# Variants of a minibinder against a bacterial DUF2513 domain-containing protein

The starting design is a 71-residue helical minibinder that rests its second and third helices against a bacterial DUF2513 domain-containing protein.

Target sequence: MEKISIQQLMKLYLDTMDKCGVYLLNESDQVIAHHIFEEFDTGVISFLHINSLQALYDAGWITNEVVCKSSALRTLVMELQQGKEWNIYAVRHSPSWRKVLELADEIKKDNTWDTFI

Starting design: SLQERLRAFRERVEDLIEAIEEAGEEAAAKEVEAYFVVFFENITPENMERALGRGERRVEREEAAFRRRRQ

Co-folded model of the target and the binder:
């Protein structure tokens, strides 16, 4: 990441993670659409990419455990992007989406995450 | 082709950043630039079509936000 600071990269990562979580089940369709299908969708491709995660890890901002969980989250989401469950109804009801929402919450609850915020 | 579409997309992003800079919005330009620098670095042959589609929607949103600030 030759043109941006590690602080800017961490902000992009954290902003992405903030757009996904179990909290969405209590939000309106409009919030889910904006958070998942506009913000999280794009951010997952880039800011949870192994290149981004490795840079944050190398700089000491996230642990190896957070790298592994974030990479797994990205894989799950990218599989959903290709399937028939890319819609609001699926976000609310699909077992696959439940795994995604819960994994995102697990990552955010990690003590390492709190240390860097 | 996807390669031509990618080239057009890169140019669109560069044009937007330049427009924001010319308007004096240096912090906003840096945020847009940081976003797309990482975005471009992480485009792979496997993800190119998905990344382009999503990136094009993102730059469109950033252009709209810029125009709204200018009215």

Binder helix 2 covers a hydrophobic patch formed by target I4, L9 and F47, while helix 3 presents arginines to the target's acidic E38, E39 and D41. All structures and binding changes described here are computed predictions, not laboratory measurements.

## A to I at position 34 and Y to E at position 35

Binder A34 touches target I4, and Y35 lies against target T42 and F47. With both swapped, predicted binding is greatly reduced. The variant has no reliable pose, perhaps because it adds both bulk and charge at a hydrophobic patch.

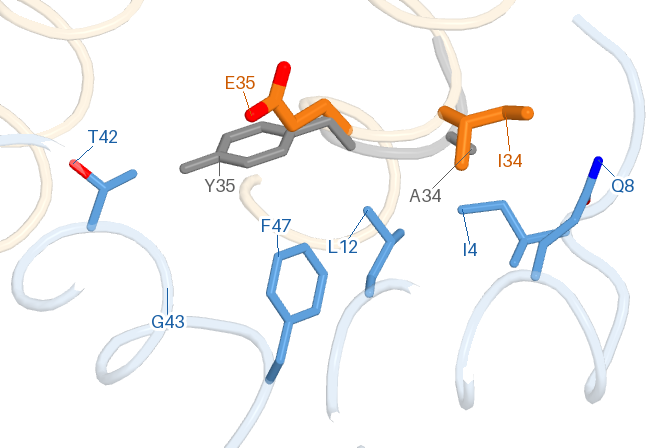
Binder A34 and Y35 (old side chains, gray) become I and E (new, orange) near target I4, T42 and F47 (blue). Dashes in these pictures mark polar contacts in a single prediction; the text follows the consensus of the predictions, so the two can differ.

## F to N at position 39 and N to T at position 47

Binder F39 rests on target T42, while N47 grazes target I45 and R74. This variant scores below the start. Its placement is uncertain; losing the aromatic ring may matter, but the swaps are not separated.

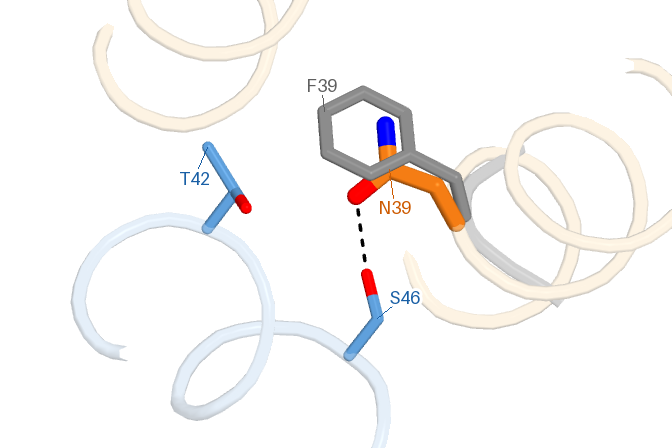
Binder F39 becomes N beside target T42 and S46.

## R to L at position 54

Binder R54 forms a salt bridge with target D41 and touches T42, I45 and Q81. Leucine makes predicted binding much stronger, giving the best design so far. L54 lies against target D41, whose salt bridge passes from binder R54 and R57 to R50, and binder A34 reaches target Q8. A compact nonpolar side chain may relieve crowding among the arginines.

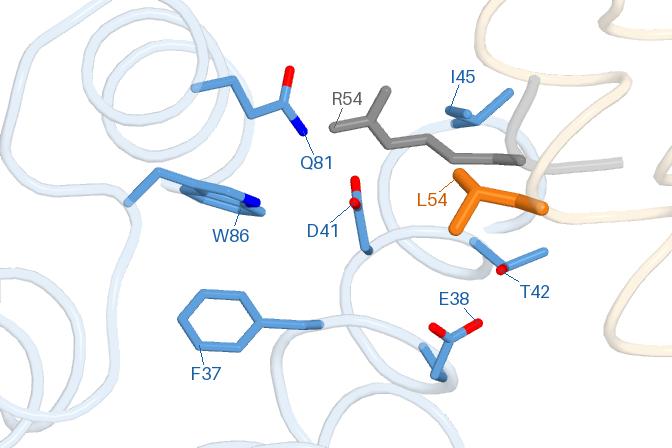
Binder R54 becomes L near target D41, T42, I45 and Q81.

## Y to L at position 35

Binder Y35 now contacts target L12, T42 and F47. The leucine variant falls far behind in the prediction. No dependable pose emerges, suggesting that hydrophobicity alone cannot replace tyrosine's broad ring or its hydroxyl.

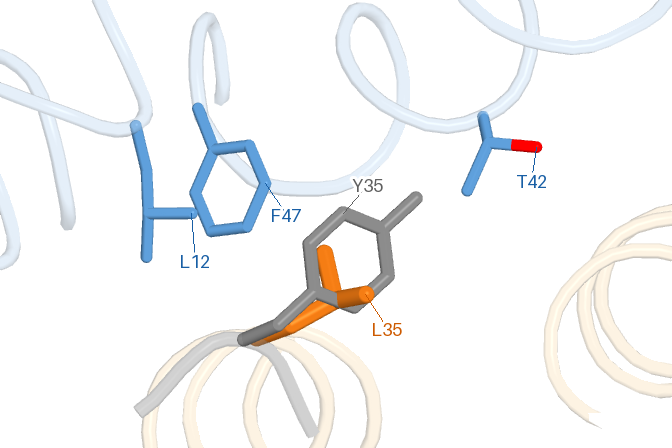
Binder Y35 becomes L among target L12, T42 and F47.

## A to I at position 34

Binder A34 sits against target I4 and Q8. Isoleucine alone sharply weakens predicted binding. The complex is not confidently modelled, plausibly because a branched side chain overfills a space suited to a methyl group.

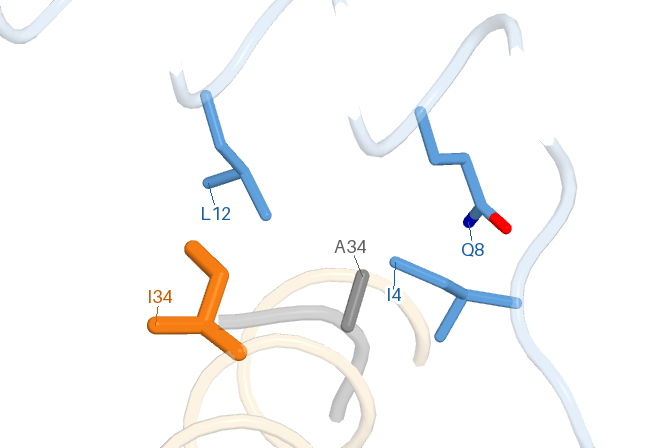
Binder A34 becomes I near target I4, Q8 and L12, overlaid on the earlier pose.

## L to R at position 54 and R to T at position 61

Binder L54 touches target D41, while R61 leans on target H34 and pairs with E38. The variant scores far below the best design so far. It lacks a settled pose, probably reflecting the reversal of a favorable swap, the removal of a salt bridge, or both.

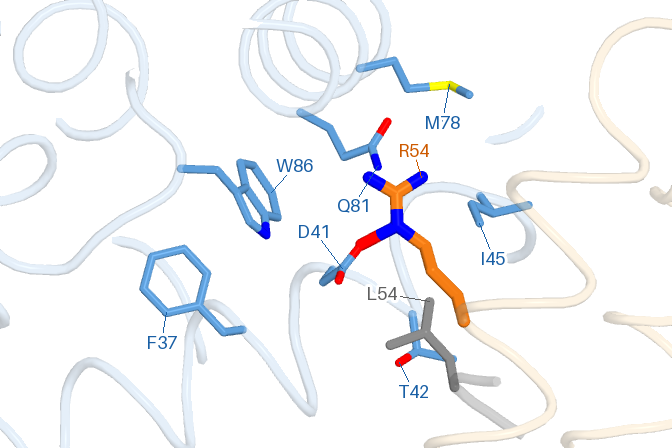
Binder L54 becomes R near target D41, T42 and Q81.

## R to H at position 61

Here only binder R61, the partner of target H34 and E38, changes. Predicted binding is greatly reduced. H61 merely brushes target H34, and binder N42 loses its hydrogen bond to the target S46 backbone. Shorter and mostly neutral, histidine seems unable to sustain the salt bridge.

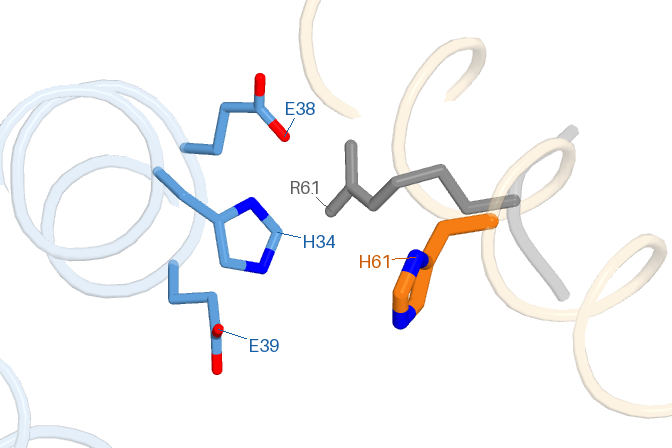
Binder R61 becomes H near target H34, E38 and E39.

## V to R at position 37 and N to D at position 42

Binder V37 touches target I4, and N42 hydrogen-bonds to target N51, S52 and the S46 backbone. The pair comes out far behind in the prediction. There is no trustworthy pose, and either new charge could be responsible: one faces a hydrophobic residue, the other a neutral polar network.

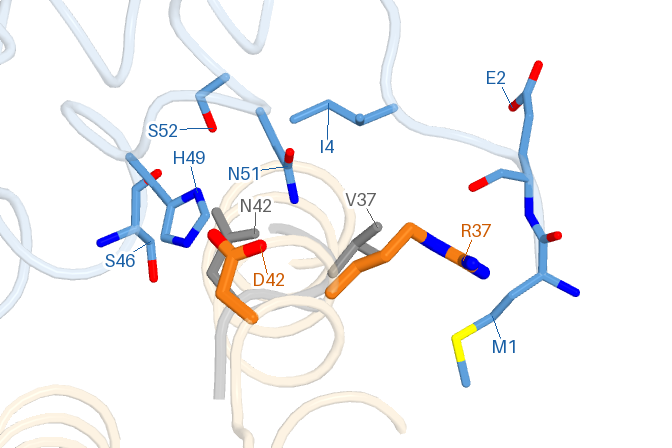
Binder V37 and N42 become R and D near target I4, S46, N51 and S52.

## N to D at position 42 and R to F at position 57

Binder N42 holds that same network, while R57 forms a salt bridge with target E38. Predicted binding is much weaker after these swaps. The new contacts are uncertain, but aspartate lacks asparagine's hydrogen-bond donor and phenylalanine cannot form a salt bridge, so both may contribute.

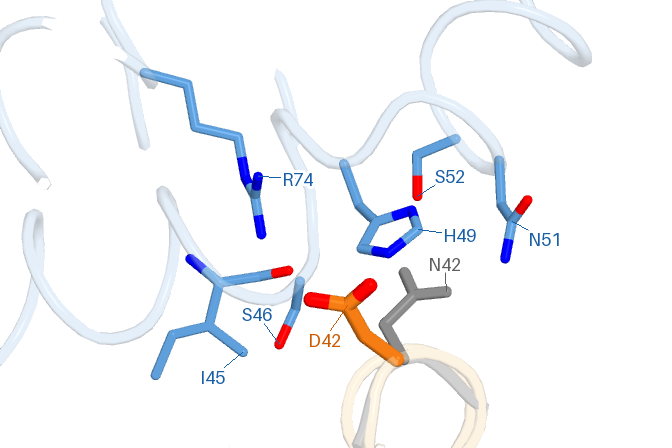
Binder N42 becomes D near target S46, H49, N51 and S52, overlaid on the earlier pose.

## E to L at position 14

Binder E14, on helix 1, has no lasting target contact. Leucine here scores far below the best design so far. The binder is no longer reliably placed, a result the contacts do not explain.

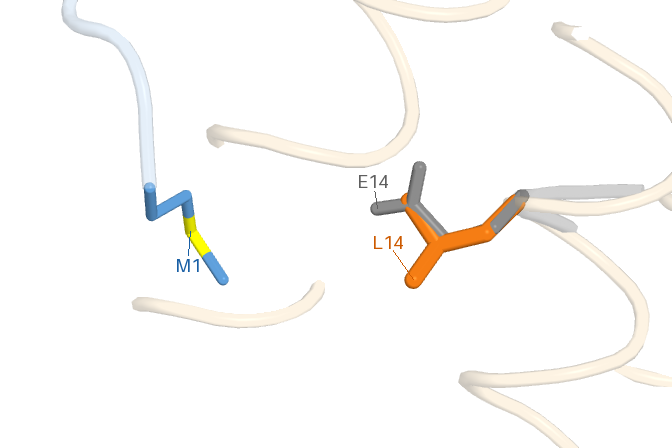
Binder E14 becomes L, with target M1 shown.

## R to Y at position 57

Binder R57 lies along target E38 and pairs with its charge. Tyrosine reduces predicted binding greatly. No firm pose results, suggesting that this acidic surface favors a positive charge over a neutral ring.

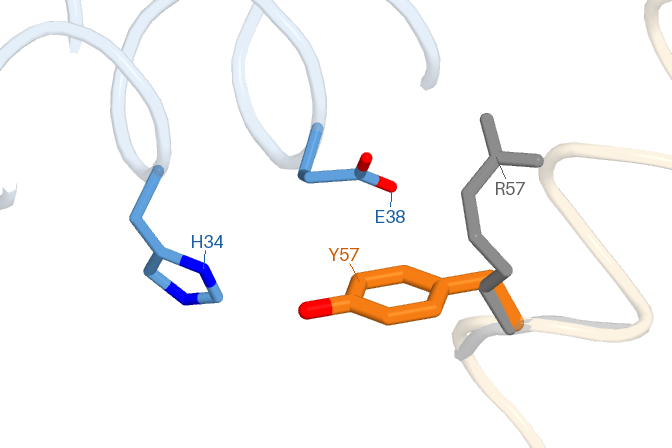
Binder R57 becomes Y near target H34 and E38, overlaid on the earlier pose.

## L to A at position 54 and R to K at position 57

Binder L54 and R57 contact target D41 and E38, respectively. Together the swaps leave predicted binding far weaker. A54 touches target T42, while K57 only skims target F37 and D41, without a salt bridge. Alanine may fill too little space, or lysine may lack arginine's reach.

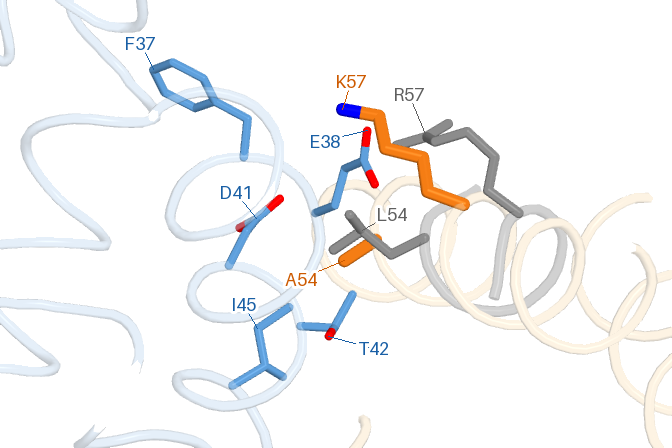
Binder L54 and R57 become A and K near target F37, E38, D41 and T42.

## A to E at position 27

Binder A27, on helix 2, makes no consistent contact with the target. Glutamate comes out behind in the prediction. It too stays clear of the target, and binder N42 gains a hydrogen bond to target H49, so the contacts leave the decline unexplained.

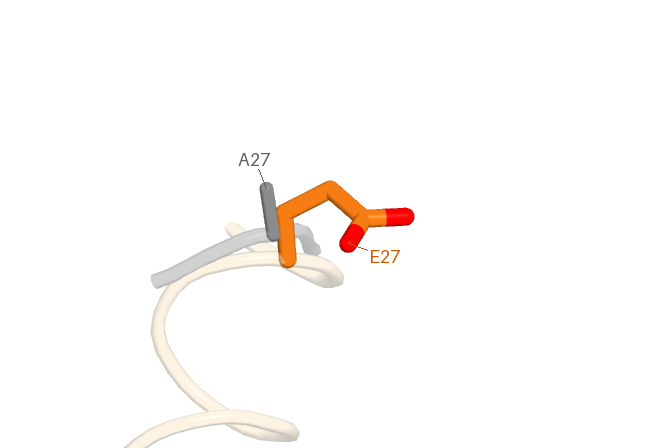
Binder A27 becomes E, with no target residue nearby.

## F to L at position 9

Binder F9 lies on helix 1, away from the interface. Predicted binding is greatly improved, and the swap is carried forward. The leucine does not reach the target either, but binder R50 and L54 gain contacts with target I45 and T42, respectively, while some packing against target S46 is lost. The binder's helices may settle together differently.

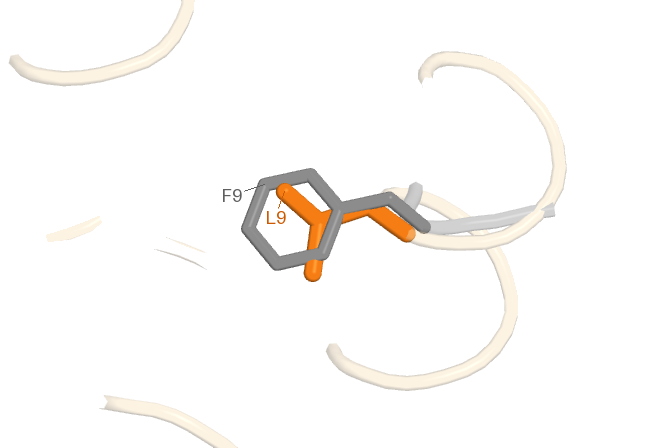
Binder F9 becomes L, with no target residue nearby.

## R to L at position 50 and L to N at position 54

Binder R50 pairs with target D41 and touches I45 and Q81; binder L54 now spans target E38, D41 and T42. The variant scores far below the best design so far. L50 meets target I45, M78 and Q81, and N54 hydrogen-bonds to target Q81 and the D41 backbone. However, binder A34 and Y35 lose packing, which the new polar contacts apparently cannot offset.

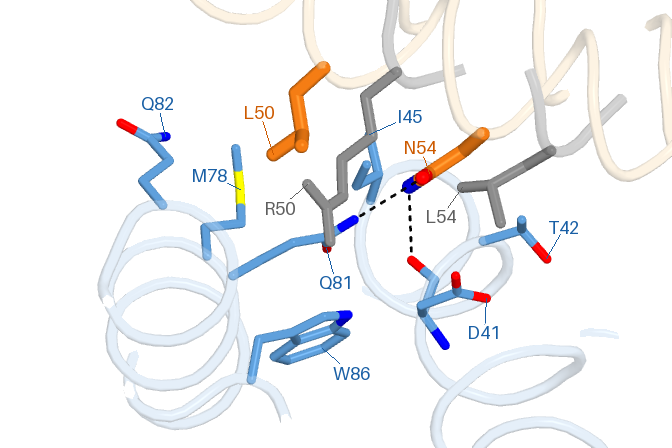
Binder R50 and L54 become L and N near target D41, I45, M78 and Q81.

## V to L at position 38 and R to N at position 61

Binder V38 nestles among target I4, L9, L12 and F47, while R61 engages target H34 and E38. Predicted binding drops steeply. L38 keeps only target F47, N61 forms no salt bridge, and binder N42 loses its bonds to target N51 and S52. Poorer fit and lost charge are both plausible causes.

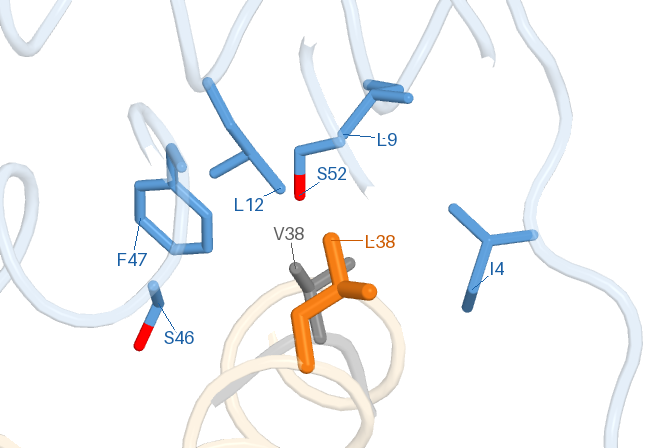
Binder V38 becomes L among target I4, L9, L12 and F47.

## E to N at position 33 and N to T at position 47

Binder E33 touches target M1, and N47 touches target I45. This variant comes out ahead in the prediction, and both swaps are kept. N33 adds a hydrogen bond to the target E2 backbone, T47 stays on target I45, and binder I17 and F40 gain contact with target M1. Removing a negative charge may help the target's N terminus settle, although binder E21 now approaches target E2 and neither swap is tested alone.

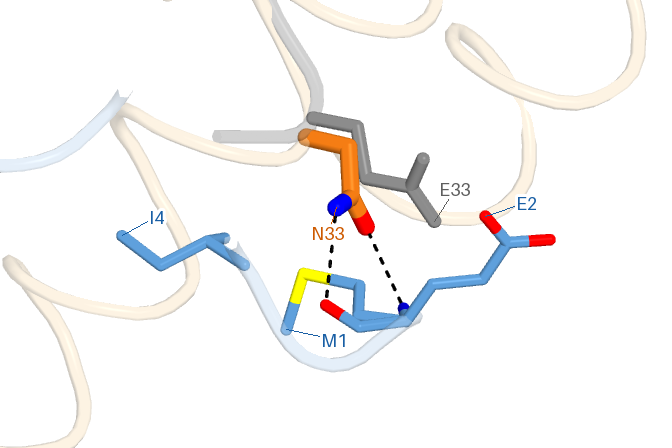
Binder E33 becomes N beside target M1, E2 and I4.

## R to L at position 50

Binder R50 pairs with target D41, touches I45 and hydrogen-bonds to the Q81 backbone. With leucine, predicted binding is weaker. L50 retains only target I45, and the lost polar contacts probably outweigh new hydrogen bonds from binder Y35 to target T42 and G43.

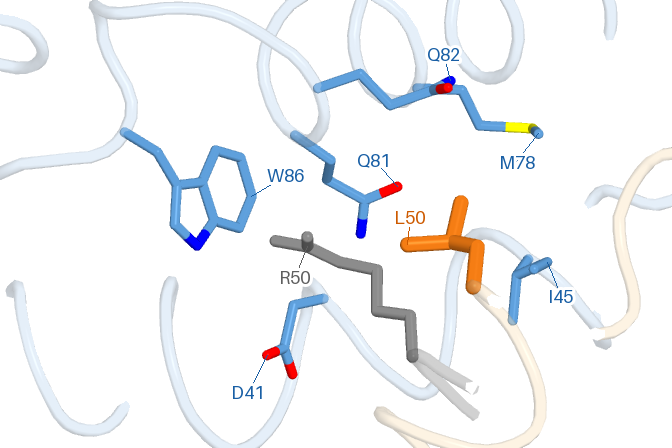
Binder R50 becomes L near target D41, I45 and Q81.

## N to L at position 33

Binder N33 touches target M1 and bonds to the E2 backbone. Predicted binding is essentially unchanged, and asparagine stays. L33 has no persistent target contact, while target M1 shifts toward binder V38 and E41. The backbone hydrogen bond therefore seems dispensable.

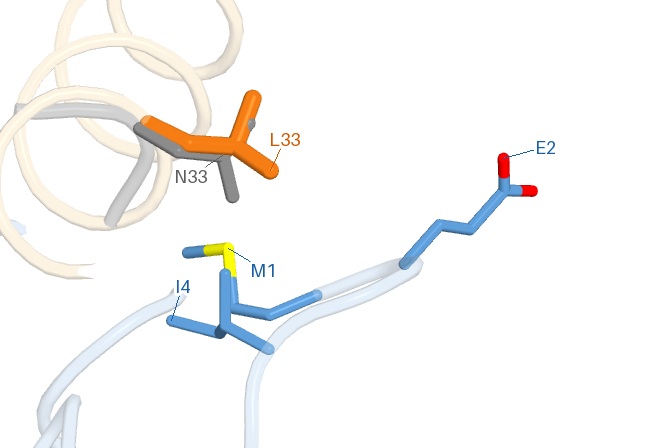
Binder N33 becomes L near target M1, E2 and I4.

## The final design and what the target favors

The best design overall scores far above the start and has a confidently predicted interface. It carries F to L at position 9, E to N at position 33, N to T at position 47 and R to L at position 54.

Final design: SLQERLRALRERVEDLIEAIEEAGEEAAAKEVNAYFVVFFENITPETMERALGLGERRVEREEAAFRRRRQ

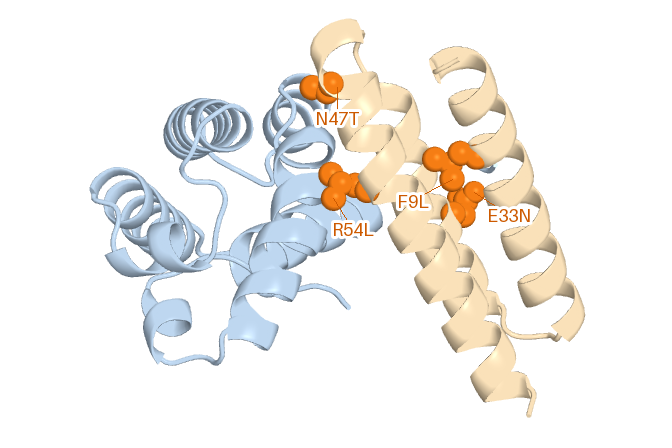
The final complex, with the target pale blue, the binder pale orange and side chains that differ from the start as orange spheres.

On binder helix 2, the predictions favor a close fit to the target's hydrophobic patch: a small residue at position 34, tyrosine at 35 and probably valine at 38. They also point to a neutral amide at 42 for bonding to target S46, N51 and S52, though positions 37, 38, 39 and 42 change only in paired swaps. Position 33 accepts asparagine or leucine.

On binder helix 3, they favor arginine at 50 for target D41, arginines at 57 and 61 for target E38, and leucine between them at 54. Away from the interface, leucine at 9, glutamate at 14 and alanine at 27 are preferred to the alternatives tried. The predictions argue against adding bulk or charge at the hydrophobic patch, replacing the salt-bridging arginines, or assuming that a residue without target contacts is free to change.